Scientist: The target is a PaaI family thioesterase from an Alphaproteobacteria bacterium.

Target sequence: MTDQEILAVLQQRDLKFMQYLGGGIVGANKQRQEAVMVFEPGDDLCHSGNVIQGGFLTAMLDAAMAHAVMVASDMALTPPTLELKISFLKPGLPGPHRAVGRVVRMGKTVGFLEGELYNVDDELIAKSSATARLVPAAPAS

Starting minibinder: QVFFSSKGLTPEEELSLARVLRAAEKLEKIYPGIQFFLPALRRGDKVTFAIYLRNLKTDKEAFAYIRVPKDKTDEEIARQLDEIVRKAL

Computed backbone of the complex, before any changes:
């Protein structure tokens, strides 16, 4: 599949979890094994002090890393997460965010992934690393 | 080529998207080989257009957010898009 074909397929997925974060995929690059996602979390995802609860930032990164596997595999694999680690570098504030997911290594049964989360000012606010199980995707029928 | 999504947009928001699409189509003629992806991100009563683009000749990419308030002119939209395209030349 071309990058554009992969992107079109992923953009048609109607995931309620993704909608809750105000998010979707905007970029697919199979050669770099990357996916670019955007999110717009609102005030309702904040704890006290108008700062987004870290678990929602984690969800954005986890989604981006999973999409990177689907991009890199021509939609052949789904990658349930085994472990992930998040480094929170700056507070996440309500408004637009950009998550970049990337495959570091694709083994036979396990993938090694990383992610970067940027705020509206292109500041890096969080980084992630993950391992994921590589599971064949269900047939499209 | 210009790829976009209008799912879930109001008629007013579709007009805003149409203005961004027209600007992107003009820039595609100036910079052949640039692909634009213009998904609309909706949360509550506002829309942010995320511009992801890829230069098929250089494999460079660029990304930015565009908001289209009623008082922004077509020239301002086109200038903003041109700045994004230049990052991927």
């Amino acid at each position: 599949m071309t990058d554009q074909e992969i992107l079109a397929v992923l953009q048609q997925r109607d995931l309620k979890f993704m909608q809750y974060l105000g998010g979707g995929i905007v970029g697919a690059n199979k050669q770099r094994q990357e996916a670019v996602m955007v999110f717009e979390p609102g005030d309702d995802l904040c704890h006290s002090g108008n700062v987004i609860q870290g678990g929602f930032l984690t969800a954005m990164l986890d989604a981006a890393m999973a999409h990177a596997v689907m991009v890199a595999s021509d939609m052949a694999l789904t990658p349930p997460t085994l472990e992930l680690k998040i480094s929170f570098l700056k507070p996440g504030l309500p408004g637009p965010h950009r998550a970049v997911g990337r495959v570091v290594r694709m083994g036979k049964t396990v993938g090694f992934l990383e992610g970067e989360l940027y705020n509206v000012d292109d500041e890096l606010i969080a980084k992630s690393s993950a391992t994921a199980r590589l599971v064949p995707a269900a047939p499209a029928s | 080529q210009v790829f976009f999504s209008s799912k879930g947009l109001t008629p007013e928001e579709e007009l805003s998207l149409a203005r961004v699409l027209r600007a992107a189509e003009k820039l595609e003629k100036i910079y052949p080989g640039i692909q634009f992806f213009l998904p609309a991100l909706r949360r509550g009563d506002k829309v942010t257009f995320a511009i992801y683009l890829r230069n098929l000749k250089t494999d460079k990419e660029a990304f930015a957010y565009i908001r289209v308030p009623k008082d922004k002119t077509d020239e301002e939209i086109a200038r903003q898009l041109d700045e994004i395209v230049r990052k991927a030349l």

All structures and binding effects here are predictions, not experimental measurements.

Is binder Lys7→Ile something I'd regret ordering, binding-wise?

Colleague: That loop lysine has no dependable contacts, since the starting design has no settled pose. You probably would: predicted binding gets worse. The pose stays uncertain, so contacts can't say why.

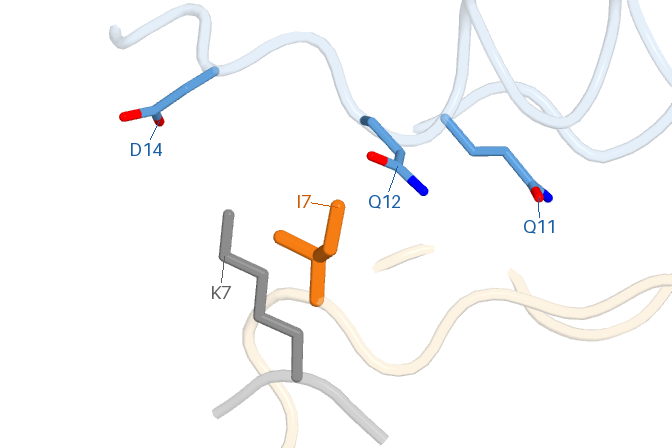
Lys7→Ile near target Gln11, Gln12 and Asp14, with the old side chain gray, the new one orange and target residues blue. The close-ups each come from a single predicted structure, whose polar contacts are dashed; the text follows the consensus of the predictions, so the two can differ.

Scientist: Back on the starting design, does Lys7→Ile with the strand swaps Gln35→Lys, Phe63→Tyr and Tyr65→His weaken binding?

Colleague: Yes, in the prediction. No reliable pose emerges, and no single swap can be blamed.

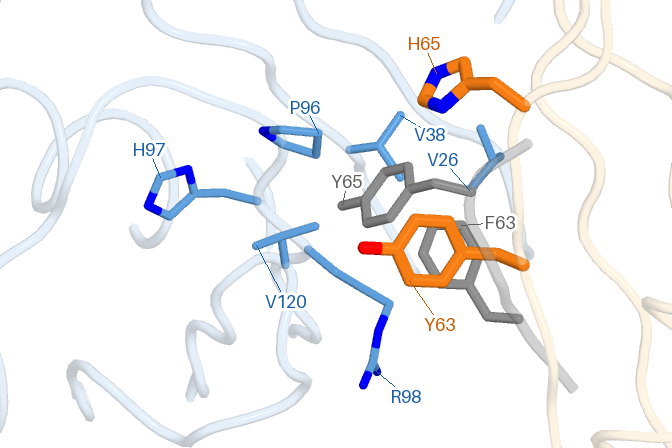
Phe63→Tyr and Tyr65→His with target Val38, Pro96 and Arg98.

Scientist: How is the thermodynamic favourability of binding affected by Leu41→Lys, Arg43→Met, Tyr52→His and Phe63→Ile, all on binder strands?

Colleague: It's predicted to go down. With placement uncertain before and after, the cause is unclear.

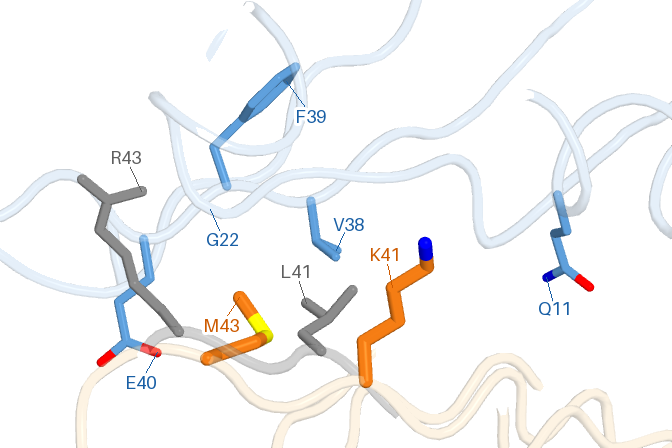
Arg43→Met and Leu41→Lys near target Val38, Phe39 and Glu40, with the old binder laid onto the new pose.

Scientist: Will Leu41→Met, Arg43→Phe, Glu61→Gln and Tyr65→His let the binder engage the target more strongly?

Colleague: No, less strongly, as modelled. Again there's no trustworthy interface to interpret.

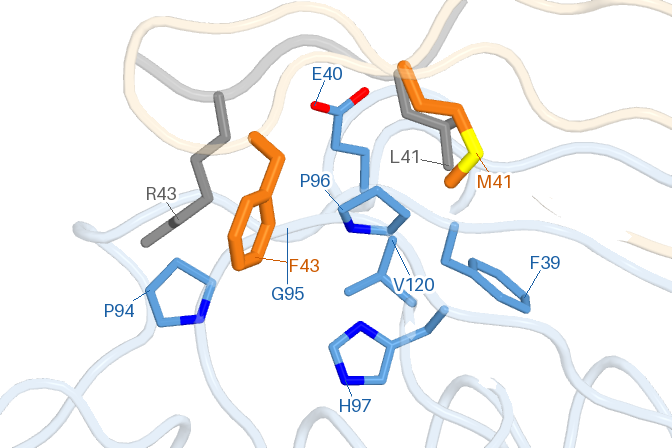
Arg43→Phe and Leu41→Met near target Glu40, Pro94 and Pro96, with the old binder laid onto the new pose.

Scientist: Does Phe37→Ile, on the binder's first strand, cost us anything in binding?

Colleague: No appreciable predicted cost, but the pose remains unresolved. The starting design stays the baseline.

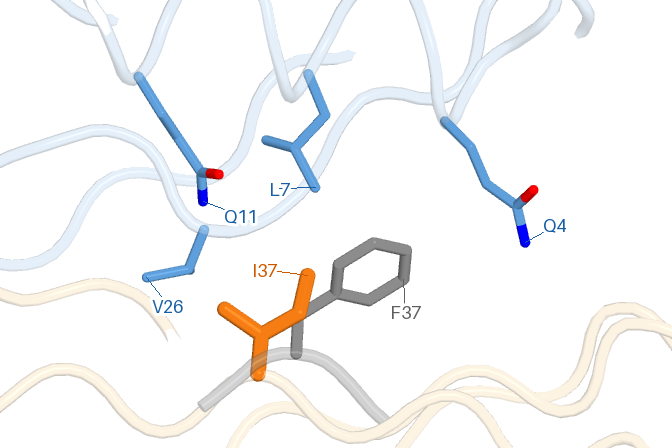
Phe37→Ile with target Gln4, Leu7 and Val26.

Scientist: Categorise Pro39→Tyr, on that same strand: affinity-enhancing, affinity-reducing, or affinity-neutral.

Colleague: Strongly affinity-enhancing in the prediction, and it becomes the baseline. A definite pose appears, with the tyrosine hydrogen-bonding to the backbone of target Gly23 and Gly24 and packing against them, Val26 and Val38. Glycines leave their backbone accessible, which probably suits a flat ring with a polar tip. Removing proline may also help the binder's strand.

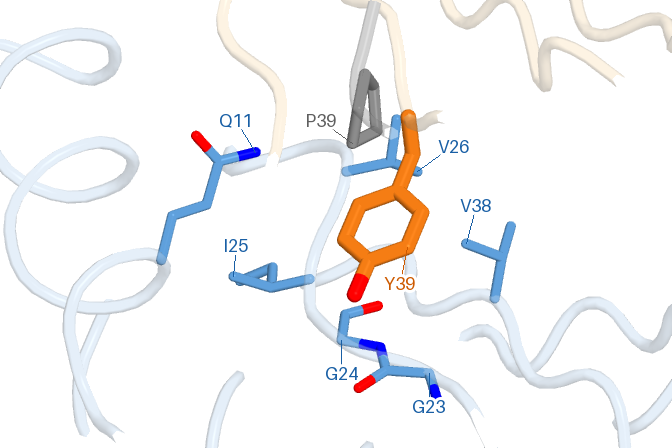
Pro39→Tyr with target Gly23, Gly24, Val26 and Val38.

Scientist: Would I regret ordering Leu38→Val, Leu41→Val, Tyr52→Phe and Glu61→Asp together?

Colleague: Binder Leu38 grazes target Val26, Leu41 rests on target Val38, Glu40 and Pro96, and Tyr52 covers target Val26, Gly27 and Val36. Binder Glu61 hydrogen-bonds to target Asn29 and pairs with Arg32, though near the like-charged Glu34.

Probably: predicted binding gets far worse, and the pose dissolves. Every swap trims a side chain, perhaps loosening the fit, but their effects can't be separated.

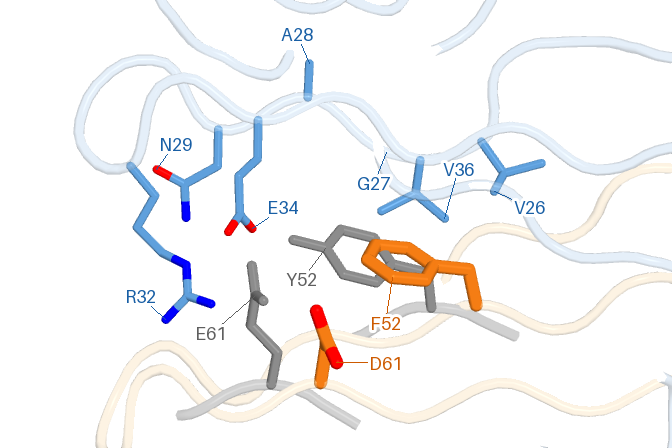
Tyr52→Phe and Glu61→Asp with target Val26, Asn29, Arg32 and Val36.

Scientist: Binder Arg43 lies against target Glu40 and Pro94. Does Arg43→Tyr weaken binding?

Colleague: Yes, it's predicted to. The ring sits on target Gly95 and Pro96 instead, and binder Ala50 loses touch with target Val38. Giving up positive charge beside a glutamate may be the cost.

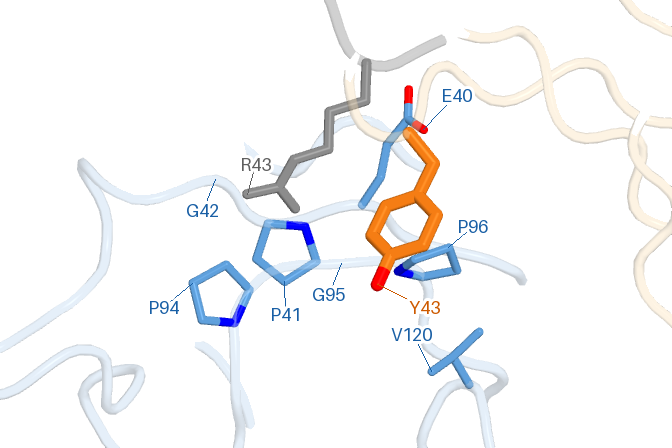
Arg43→Tyr with target Glu40, Pro94, Gly95 and Pro96.

Scientist: What does Tyr52→Glu, over target Val26, Gly27 and Val36, do to the favourability of binding?

Colleague: It falls steeply in the model, and no credible pose remains. A carboxylate is probably a poor cover for that nonpolar patch, as burying charge is costly.

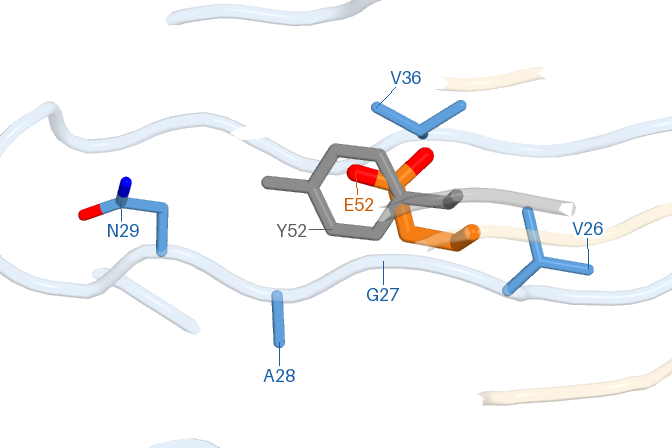
Tyr52→Glu with target Val26, Gly27 and Val36.

Scientist: Will Arg43→Ile, beside target Glu40 and Pro94, make the binder engage more strongly?

Colleague: No, much less strongly by prediction, with no stable placement. Isoleucine lacks arginine's reach and charge, and like tyrosine it can't complement the acid.

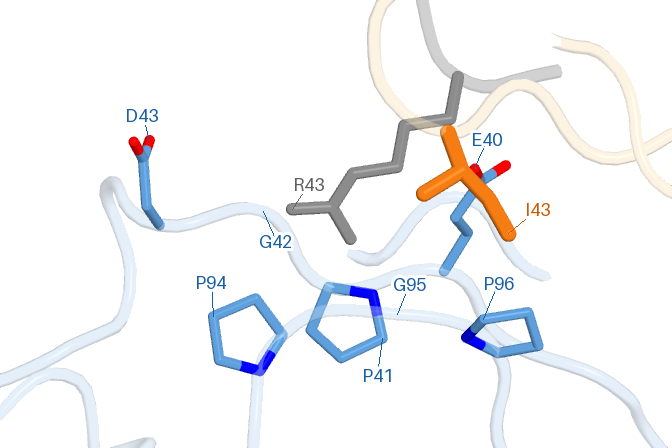
Arg43→Ile with target Glu40, Asp43 and Pro94.

Scientist: Phe63, on the binder's third strand, contacts target Val38 and Arg98. Does Phe63→Ser cost us anything?

Colleague: Yes, a great deal of predicted binding, along with the defined pose. Serine is probably too small and polar to replace the ring's packing.

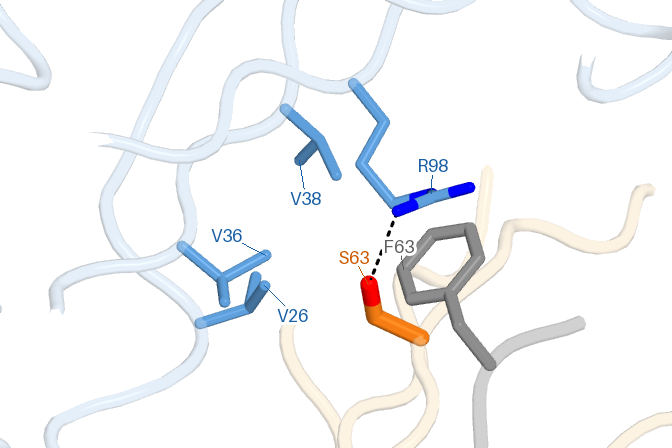
Phe63→Ser with target Val38 and Arg98.

Scientist: Binder Tyr39 bonds to the target's glycine pair and leans on its neighbouring valines. Is Tyr39→Gln affinity-enhancing, reducing or neutral?

Colleague: Sharply affinity-reducing, as computed. Glutamine still touches target Val26 and Val38 but loses the glycines. Binder Leu41 also leaves target Pro96, and binder Asp59 loses its backbone hydrogen bond to target Arg32. Hydrogen-bonding ability alone seems insufficient without the ring's shape and reach.

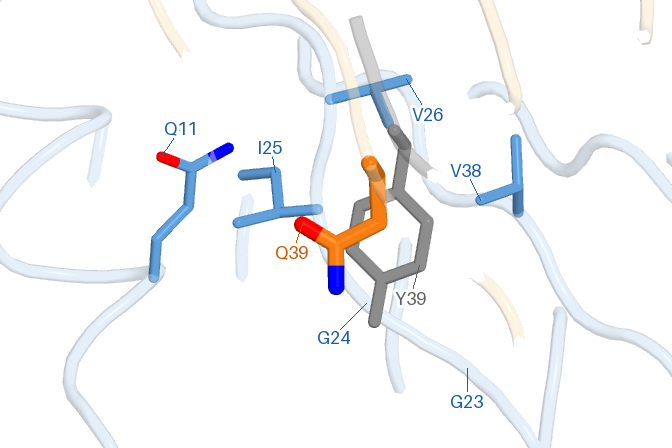
Tyr39→Gln with target Gly23, Gly24, Val26 and Val38.

Scientist: Is Phe63→Trp, against target Val38 and Arg98, an order I'd regret?

Colleague: Probably; modelled binding is far worse. Tryptophan keeps those partners and adds target Val26 and Val36, while binder Gln1 and Gln35 reach target Gln4. But binder Tyr39 loses its hydrogen bond to target Gly24. The larger ring may shift the binder off its anchor, so more contact needn't mean a better fit.

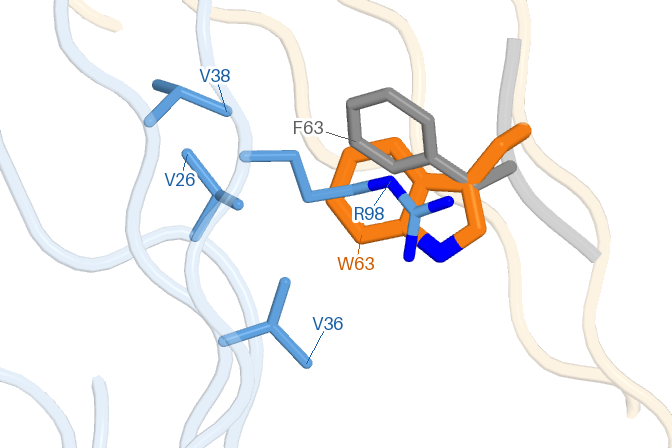
Phe63→Trp with target Val26, Val36, Val38 and Arg98.

Scientist: Do Phe37→Tyr, Tyr39→Phe, Arg43→Met and Glu61→Lys together weaken binding?

Colleague: Binder Phe37 nestles against target Gln4, Leu7 and Val26. The others meet the target at its glycine pair, Glu40 and Arg32, respectively.

Yes, severely in the prediction, leaving no reliable pose. Losing the tyrosine hydroxyl could matter, as could losing arginine's charge or putting lysine near target Arg32, but this variant isolates none of them.

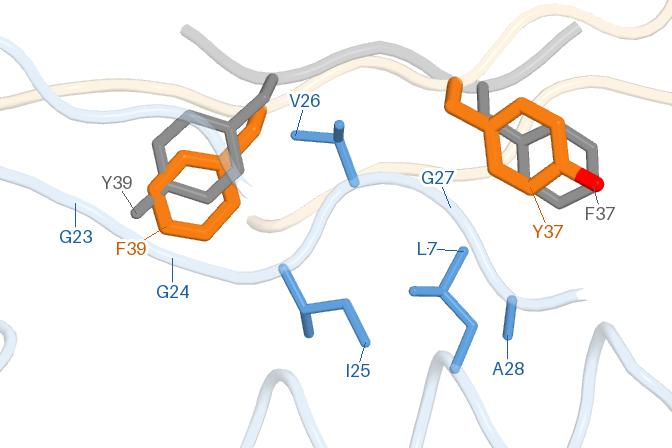
Tyr39→Phe and Phe37→Tyr with target Leu7, Gly23, Gly24 and Val26.

Scientist: Binder Tyr65 rests on target Pro96 and Val120. How does Tyr65→Phe affect the favourability of binding?

Colleague: It goes up in the model, and this is the new baseline. Phenylalanine keeps both partners and adds target Val38 and His97. Binder Thr48 now meets target Pro96, while binder Leu41 leaves it. Without the hydroxyl, the ring probably settles better into this mostly nonpolar site.

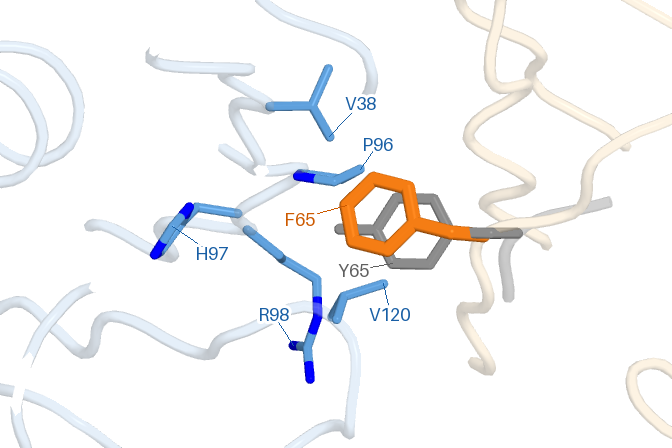
Tyr65→Phe with target Val38, Pro96, His97 and Val120.

Scientist: Will Phe3→Asn, Ser5→Val, Lys7→Arg and Glu12→Ser let the binder engage more strongly?

Colleague: In the binder's opening loop, Phe3 touches target Gln4, Ser5 brushes target Gln11, and Lys7 hydrogen-bonds to Gln11's backbone. Binder Glu12, on a helix, has no lasting contact.

Yes, more strongly by prediction, and all four join the baseline. Binder Asn3 hydrogen-bonds to target Gln11 and binder Val5 packs against it. Binder Arg7 only skims target Gln19, and Ser12 makes no steady contact. A better fit around Gln11 is plausible, though the credit belongs to the set.

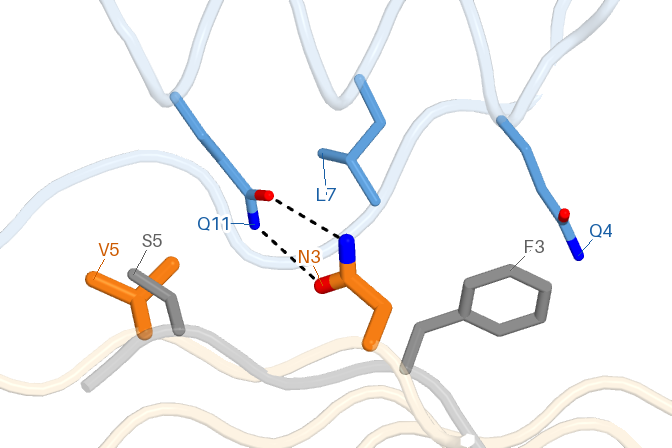
Phe3→Asn and Ser5→Val with target Gln4, Leu7 and Gln11.

Scientist: Do Leu38→Ile, Arg43→Lys, Glu61→Thr and Asp71→Ser cost us anything?

Colleague: Binder Leu38 grazes target Val26, and Arg43 lies on target Glu40, now with a salt bridge to target Asp43. Binder Glu61 bonds to target Asn29 near Glu34, while Asp71 has no steady partner.

No real cost; predicted binding holds, and the baseline stays unchanged. Isoleucine still grazes Val26, and lysine keeps Glu40 but not the salt bridge. Threonine and serine make no lasting contact, and binder Asn3 loses its bond to target Gln11. Retaining positive charge and relieving repulsion from Glu34 may offset those losses.

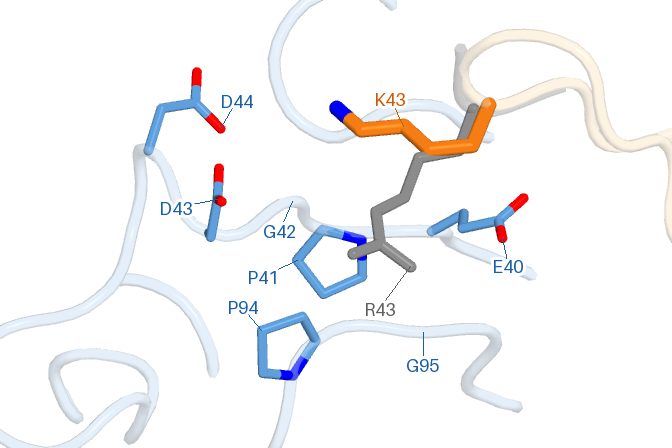
Arg43→Lys with target Glu40 and Asp43.

Scientist: Binder Phe65 sits against target Val38, Pro96, His97 and Val120. How would you categorise Phe65→Ser?

Colleague: Heavily affinity-reducing in the prediction, with no dependable pose. Serine probably leaves bare the nonpolar surface that either aromatic ring covered.

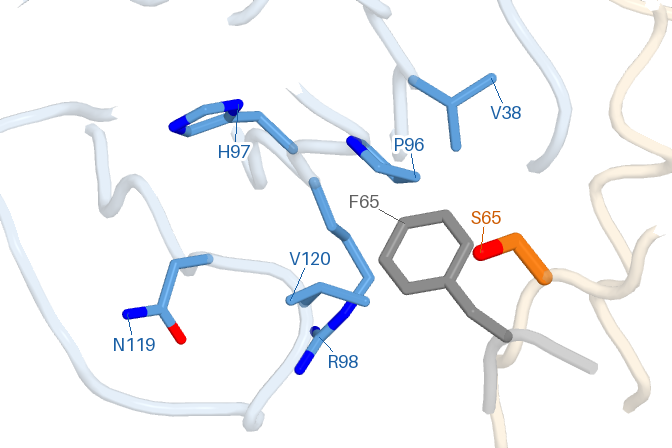
Phe65→Ser with target Val38, Pro96, His97 and Val120.

Scientist: Which design comes out best overall?

Colleague: The one carrying Pro39→Tyr, Tyr65→Phe, Phe3→Asn, Ser5→Val, Lys7→Arg and Glu12→Ser. It has a confidently modelled interface and far better predicted binding than the start.

Final sequence: QVNFVSRGLTPSEELSLARVLRAAEKLEKIYPGIQFFLYALRRGDKVTFAIYLRNLKTDKEAFAFIRVPKDKTDEEIARQLDEIVRKAL

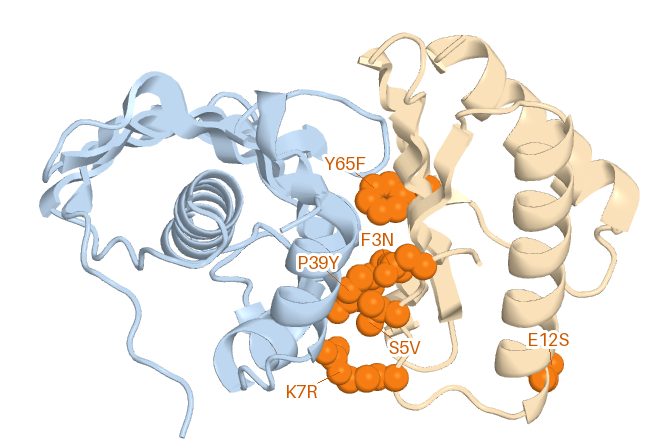
The whole final complex, with the target pale blue, the binder pale orange and side chains that differ from the start as orange spheres.

Scientist: So what does this target want from a binder?

Colleague: The predictions favour aromatic side chains of particular sizes across the target's strands. Binder position 39 wants tyrosine, reaching the backbone of target Gly23 and Gly24. Binder Tyr52 covers target Val26, Gly27 and Val36, Phe63 fits target Val38 and Arg98, and phenylalanine beats tyrosine at 65, by target Pro96 and Val120. Binder Phe37 adds packing against target Leu7 and Val26.

Around the edges, they favour a long, positive side chain at binder 43, near target Glu40 and Asp43. The loop carrying binder Asn3 and Val5 appears to suit target Gln11. Binder Arg54 and Asp59 form salt bridges with target Asp3 and Arg32, though neither was varied.

On these predictions, avoid proline or glutamine at binder 39, isoleucine or tyrosine at 43, glutamate at 52, serine at 63 or 65, and the extra bulk of tryptophan at 63.